Researcher: The target is a creatininase family protein from Alphaproteobacteria.

Its sequence: MMRFEELTSPEVASLDRDRTVFILPLGSVEQHGNHMPLGTDTLLAHAVSLAAAERSPGKTAVLPPPWYGFSAHHMRFPGSVTLKAETLMAVAEDIVGSLVSHGFRRILIVNGHGGNGGVIDLLASKLGHRHYGKARIAALTYFQLAREAIAALRRSEAGGMGHACEFETAMIQHIRPELVKMERAVATYPDPGSSYLTTDLLGGSAIKTYLDFADLSPTGTLGDPALATPDAGGKFFEAVVGELAAFIEDFRGWAIAEQPK

The starting minibinder: GYRFEDEPDPEPDPERRYLRINARYFGAFAVSNLDRVLADGNPSGAKRRHLRRHIRSALALLEQYGLSDTADYARLKAYLQ

A model of the two together, with the target as the first chain:
């Protein structure tokens, strides 16, 4: 079974130590506008990971997500919960370390929250060094991995896919439509104040700076959730899952330096 | 720090009260963005299109929560006419 927490100890003992890929989904519990659930990032990272794991049956296991992320910039909105960045890193380090201690060798962090980006970059380096010769560790943000596939399907212009936007709203409409309150959705197109900054999920910026979300978007939304439909959500979901599944198979074949006994 | 839910509003239902306060802030935010674009000597076409969508959304939200008699509403509506 793909859900690691649903396996018994004898079932875990039977897994292929060398080839099984373990996914640790990361997200957050934070505001997602007036129309979307707090758990959006974690729900999506988890659902995408589970669906991708179904495409390599018996060879990929998905850990239960720890739910909370680094969300300091959302704390002025009700319901947002943040870990310190160091705490999130320590949680992930302990989880990965536990898997390596059992002899598992291929561990993939699948992140769904933009605010975790710096944490997963550092985690990949720290864990890769710490477990060198024993395991391969990789980290990715799933909508960045699938950037081109998402861009091919998007209807919004640049700036329209920021937060609780076309993409995220459509994706939740696809997996958990009962959690979306579309009558409360509102489009918000803030000016970030510089051509060097972007609020779009598919964009990148070389500039790292703190932007408090209440100053950036009083509704909590960046972009246009009104463009979201469940059908578009299904297409986004399948495209993202396909990209992640392809990467999982590539990662399964990555070399691991062998240490003498 | 300052939180949205601490703002006064006469709406008795707490959930609807939050949404009304949010709508008022969005109206003021839209006016601020309008002022910024009007002060810009050469705004991009994308910036102007985003501003118009932003204003239409703010007007709709203010109407939805009974705030169409506000100064911010009048300012935003006049710009689109």

Modeller: All structures and binding outcomes here are computed, and none is measured.

Researcher: What does the binder mutation Y25→M do?

Modeller: Y25, in the first helix, only grazes the target's P218. The design ranks about level with the start, so the mutation is dropped. Methionine is just as marginal, suggesting this position contributes little.

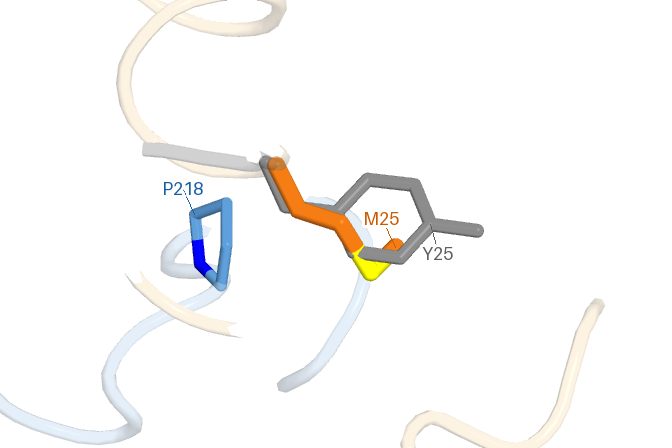
Y25→M beside the target's P218, with the old side chain gray, the new one orange and target residues blue. Here and below, any dashes link polar atoms that lie close in one sampled model; the description keeps to bonds found in a majority of the models.

Researcher: And L19→K, in the same helix?

Modeller: L19 rests against the target's N34 and R184. This design is predicted to bind far more weakly, and it has no reliable placement on the target. Lysine probably sacrifices nonpolar packing while bringing a positive charge close to that arginine.

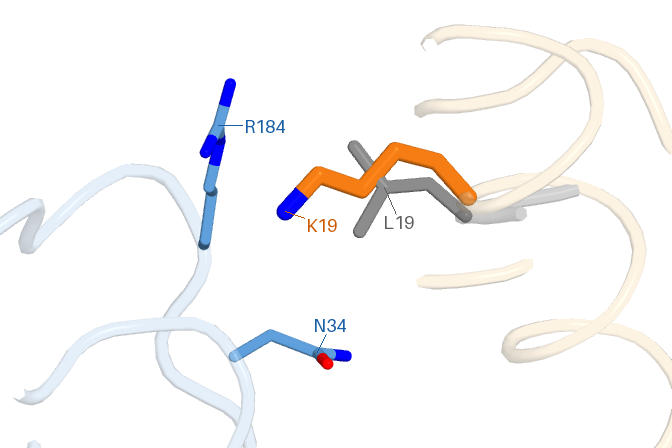
L19→K, overlaid on the earlier pose, with the target's N34 and R184.

Researcher: What about A46→R, in the second helix?

Modeller: A46 has no consistent contact with the target. The variant ranks far higher and becomes the working design. Arginine lies against the target's E157 and A158 and hydrogen-bonds to the A158 backbone, while the binder's N33 and V37 pick up the target's D191. A long side chain likely reaches a loop that alanine cannot.

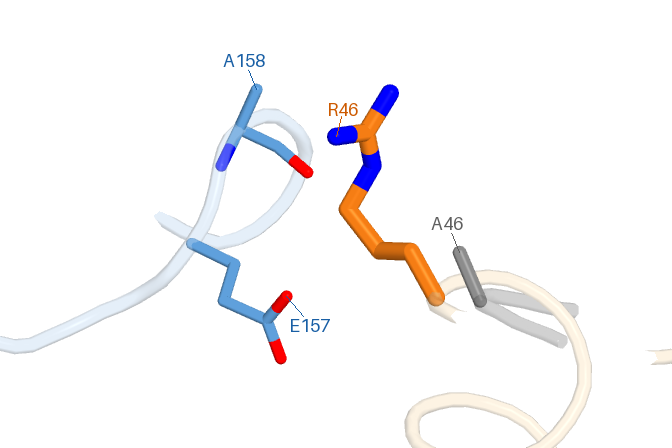
A46→R with the target's E157 and A158.

Researcher: How do F26→I and R46→Y fare together?

Modeller: F26, in the first helix, covers the target's V186, T188 and T219, and R46 holds the target's E157 and A158. The pair comes out far behind in the prediction, with no dependable pose. Branched isoleucine may fit poorly where a flat ring lay, but either mutation could be responsible.

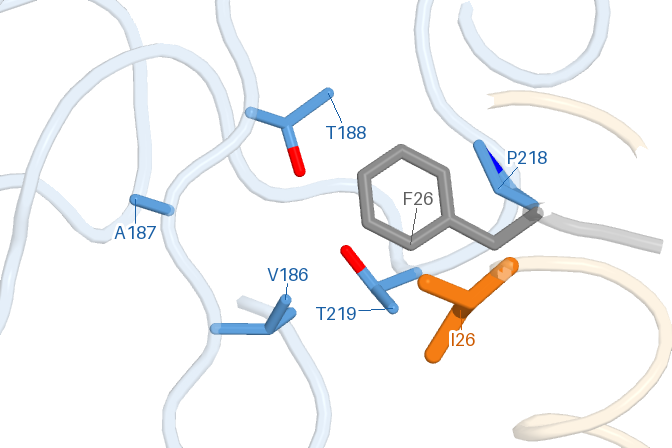
F26→I with the target's V186, T188 and T219.

Researcher: What happens with N22→H?

Modeller: N22, in the first helix, hydrogen-bonds to the target's N34 and P218 backbone. The design is expected to be a far weaker binder. Histidine loses both bonds and meets the target's F77 instead, and contacts with the target's D191 also go. A rigid ring probably cannot reproduce the amide's bonding geometry.

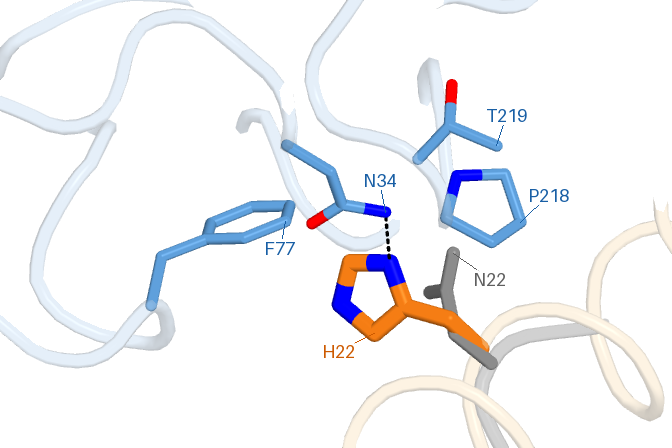
N22→H with the target's N34, F77, P218 and T219.

Researcher: And H50→I, in the second helix?

Modeller: H50 sits against the target's G159 and Y189. This one ranks lower. Isoleucine keeps only the tyrosine contact, and the binder's R53 leaves the target's A187. The flat, polar ring may suit this space better than a branched hydrocarbon.

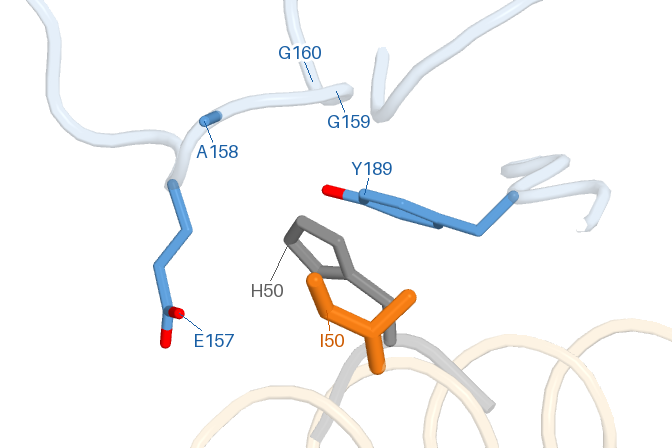
H50→I with the target's E157 to G160 and Y189.

Researcher: What does Y2→R do in the binder's opening loop?

Modeller: Y2 leans on the target's R76 and hydrogen-bonds to it through its own backbone. Predicted binding is essentially unchanged, so tyrosine stays. Arginine makes no lasting contact, which suggests those interactions count for little.

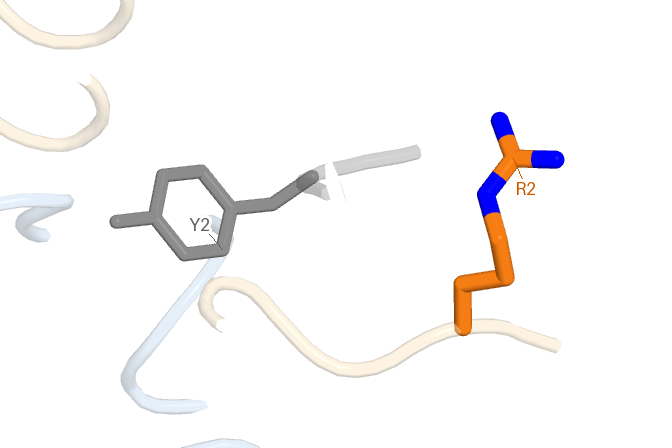
Y2→R, with the earlier binder overlaid on the new pose.

Researcher: And Y25→F?

Modeller: Y25 still only brushes the target's P218. The design ties with the working design and is set aside. Phenylalanine makes the same faint contact, so the hydroxyl seems dispensable.

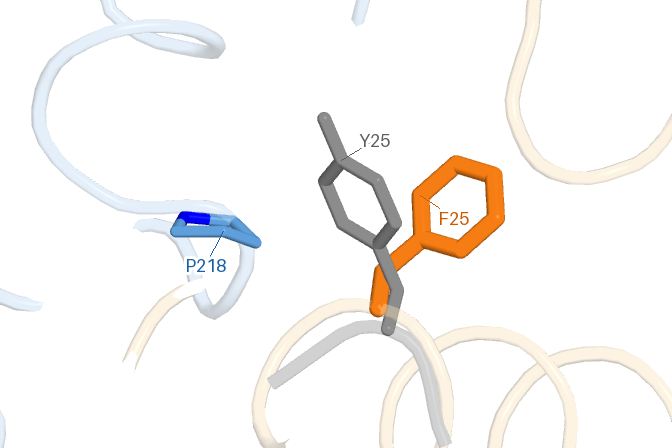
Y25→F beside the target's P218.

Researcher: How about F29→K, a turn further along?

Modeller: F29 nestles against the target's P190, L216 and P218. The variant is predicted to bind more weakly. Of these, lysine retains only P218, and the binder loses contacts with the target's D191, though its opening loop gains others. This nonpolar patch likely prefers a broad ring to a charged chain.

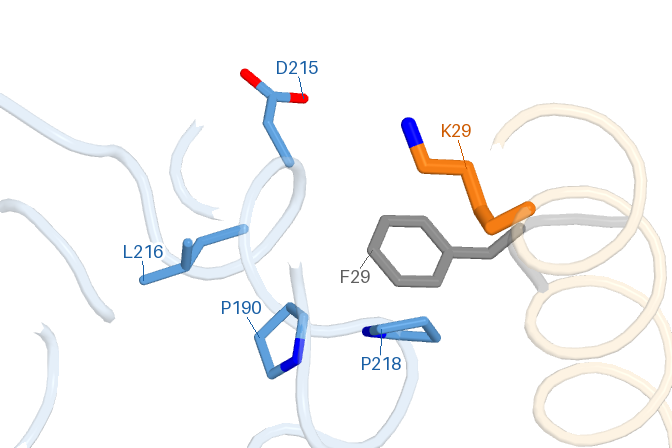
F29→K with the target's P190, L216 and P218.

Researcher: What comes of R3→I with H54→N?

Modeller: R3, in the opening loop, has no stable contact. H54, in the second helix, touches the target's T188 and Y189 and hydrogen-bonds to the Y189 backbone. The design comes out ahead in the prediction, and both mutations join A46→R in the working design.

I3 forms a backbone-to-backbone hydrogen bond with the target's R76 and settles against its F77, A214 and P218. N54 keeps the bond and packing with the target's Y189. Nonpolar anchoring of the loop may outweigh contacts lost at the target's P190 and D191, but neither mutation can be credited alone.

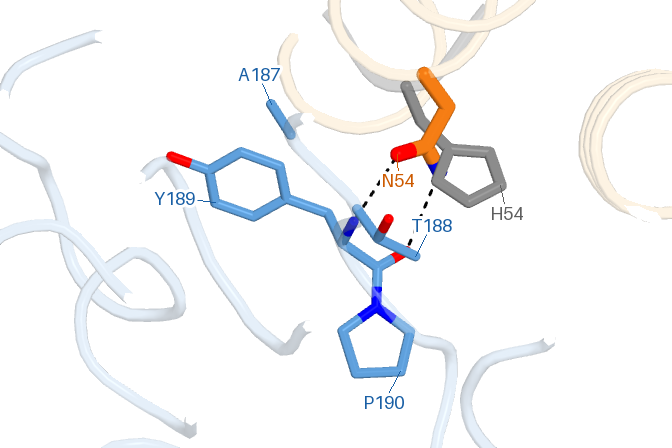
H54→N with the target's A187 to P190.

Researcher: And G1→R, at the tip of that loop?

Modeller: G1 hardly reaches the target's R76. The ranking holds about steady, and glycine stays. Arginine engages no further, perhaps because the chain end is mobile.

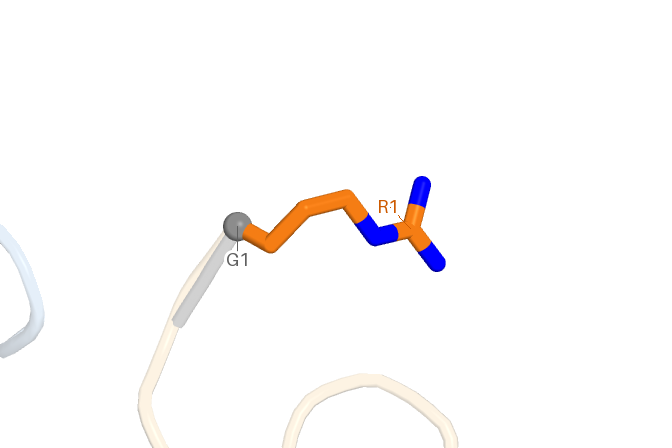
G1→R at the binder's amino terminus.

Researcher: What about N54→Q?

Modeller: N54 lies against the target's Y189 and bonds to its backbone. The design ranks lower. Glutamine keeps both interactions and adds the target's T188, but the binder's F26 leaves the target's P218, and its H50 loses a bond to the target's A158. The extra length may shift the helices, though with gains elsewhere too, the contacts give no clear explanation.

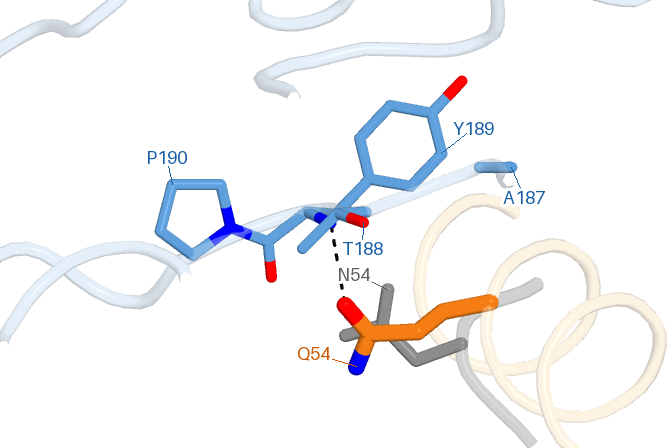
N54→Q with the target's A187 to P190.

Researcher: How does F26→H compare?

Modeller: F26 now spans the target's V186, T188, P218 and T219. The variant is expected to bind about equally well, so phenylalanine remains. Histidine keeps all but the proline and adds a hydrogen bond to the target's A187 backbone. A flat ring seems to serve here even when it is polar.

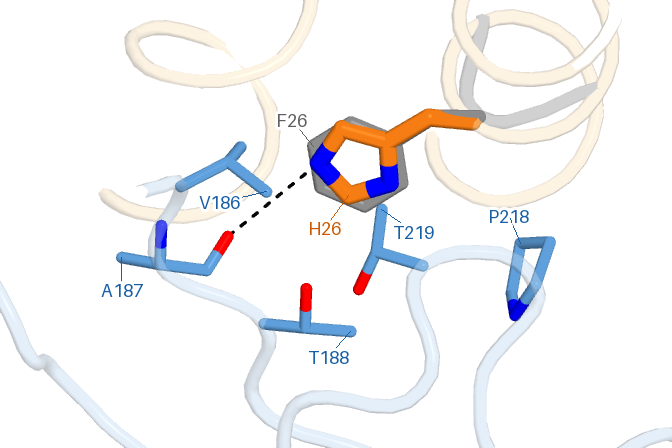
F26→H with the target's V186, A187, T188, P218 and T219.

Researcher: And L19→A together with S57→G?

Modeller: L19 contacts the target's N34 and R184, while S57, in the second helix, hydrogen-bonds to the target's A187 backbone. The prediction puts this design far behind. A19 has no persistent contact, and G57 loses the bond and merely skims the target's V186. Lost packing, the missing bond and glycine's tendency to loosen helices could each contribute.

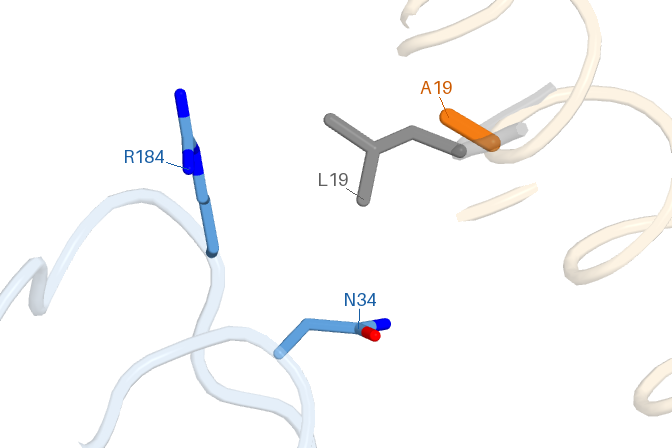
L19→A with the target's N34 and R184.

Researcher: What about R36→M with N54→D?

Modeller: R36, in the first helix, forms a salt bridge with the target's D191, and N54 holds the target's Y189. This design is expected to be a weaker binder. M36 makes no regular contact, although the binder's K47 takes up a bridge to that aspartate, and D54 keeps asparagine's contacts. Removing a positive charge and adding a negative one near an acidic loop may be unfavorable, but the effects cannot be separated.

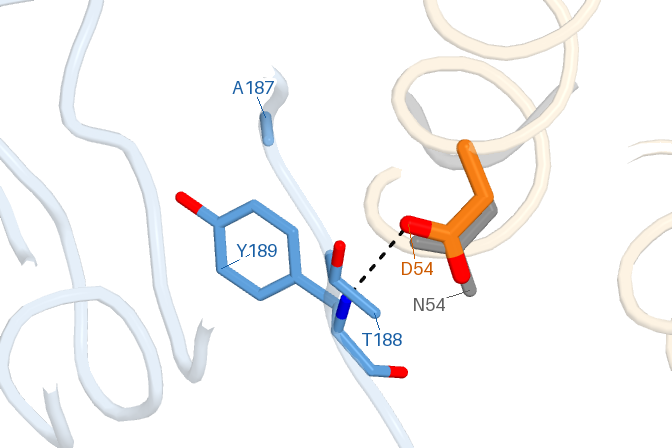
N54→D with the target's A187, T188 and Y189.

Researcher: What does N22→Q do?

Modeller: N22 bonds to the target's N34 and P218 backbone and touches its T219. The variant is predicted to bind more tightly and becomes the working design. Glutamine preserves all of this and also presses against that proline, although the binder's L19 and Q64 lose contacts with the target's R184 and E183, respectively. Unlike histidine, it keeps the amide, and its longer chain probably improves the fit.

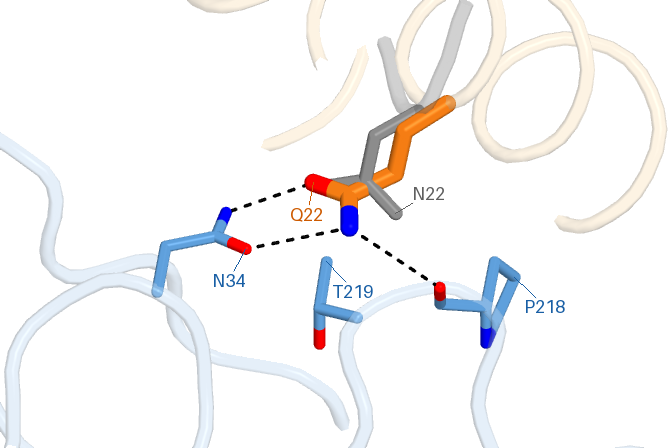
N22→Q with the target's N34, P218 and T219.

Researcher: And R46→M?

Modeller: R46 now forms a salt bridge with the target's E157. The two designs rank about the same, so arginine stays. Methionine gives up the bridge and rests on the target's A158, suggesting that reach matters more than charge here.

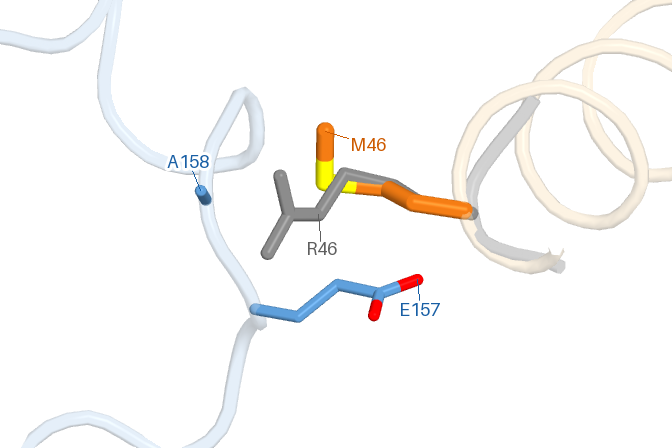
R46→M with the target's E157 and A158.

Researcher: Which design is best overall?

Modeller: The one carrying R3→I, N22→Q, A46→R and H54→N. It ranks far higher than the start, and its interface is predicted with confidence.

Its sequence: GYIFEDEPDPEPDPERRYLRIQARYFGAFAVSNLDRVLADGNPSGRKRRHLRRNIRSALALLEQYGLSDTADYARLKAYLQ

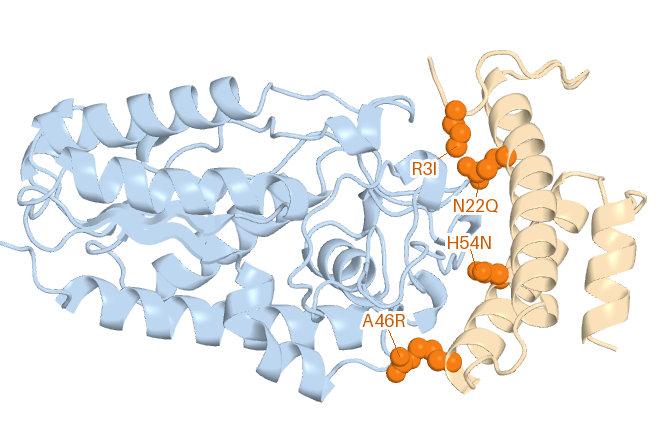
The final complex, with the target pale blue, the binder pale orange and side chains that differ from the start as orange spheres.

Researcher: So what does this target want from a binder?

Modeller: The predictions favor helices that fit against the target's loops and hydrogen-bond to their backbone. In the binder's first helix, that means leucine at 19, an amide at 22, preferably glutamine, a flat ring at 26, and phenylalanine at 29 near the target's P218. In the second, they favor a long side chain at 46, histidine at 50, and asparagine over glutamine at 54. The binder's I3, R36 and S57 also make contacts, though their support comes only from paired mutations. Its E15, R49 and R53 form modelled salt bridges with the target's R184, E157 and D224, respectively, but no design tests them.

Binder positions 1, 2 and 25 tolerate the substitutions tried. The predictions argue against lysine at 19 or 29, histidine at 22 and isoleucine at 50, and against the pairs F26→I with R46→Y, L19→A with S57→G, and R36→M with N54→D.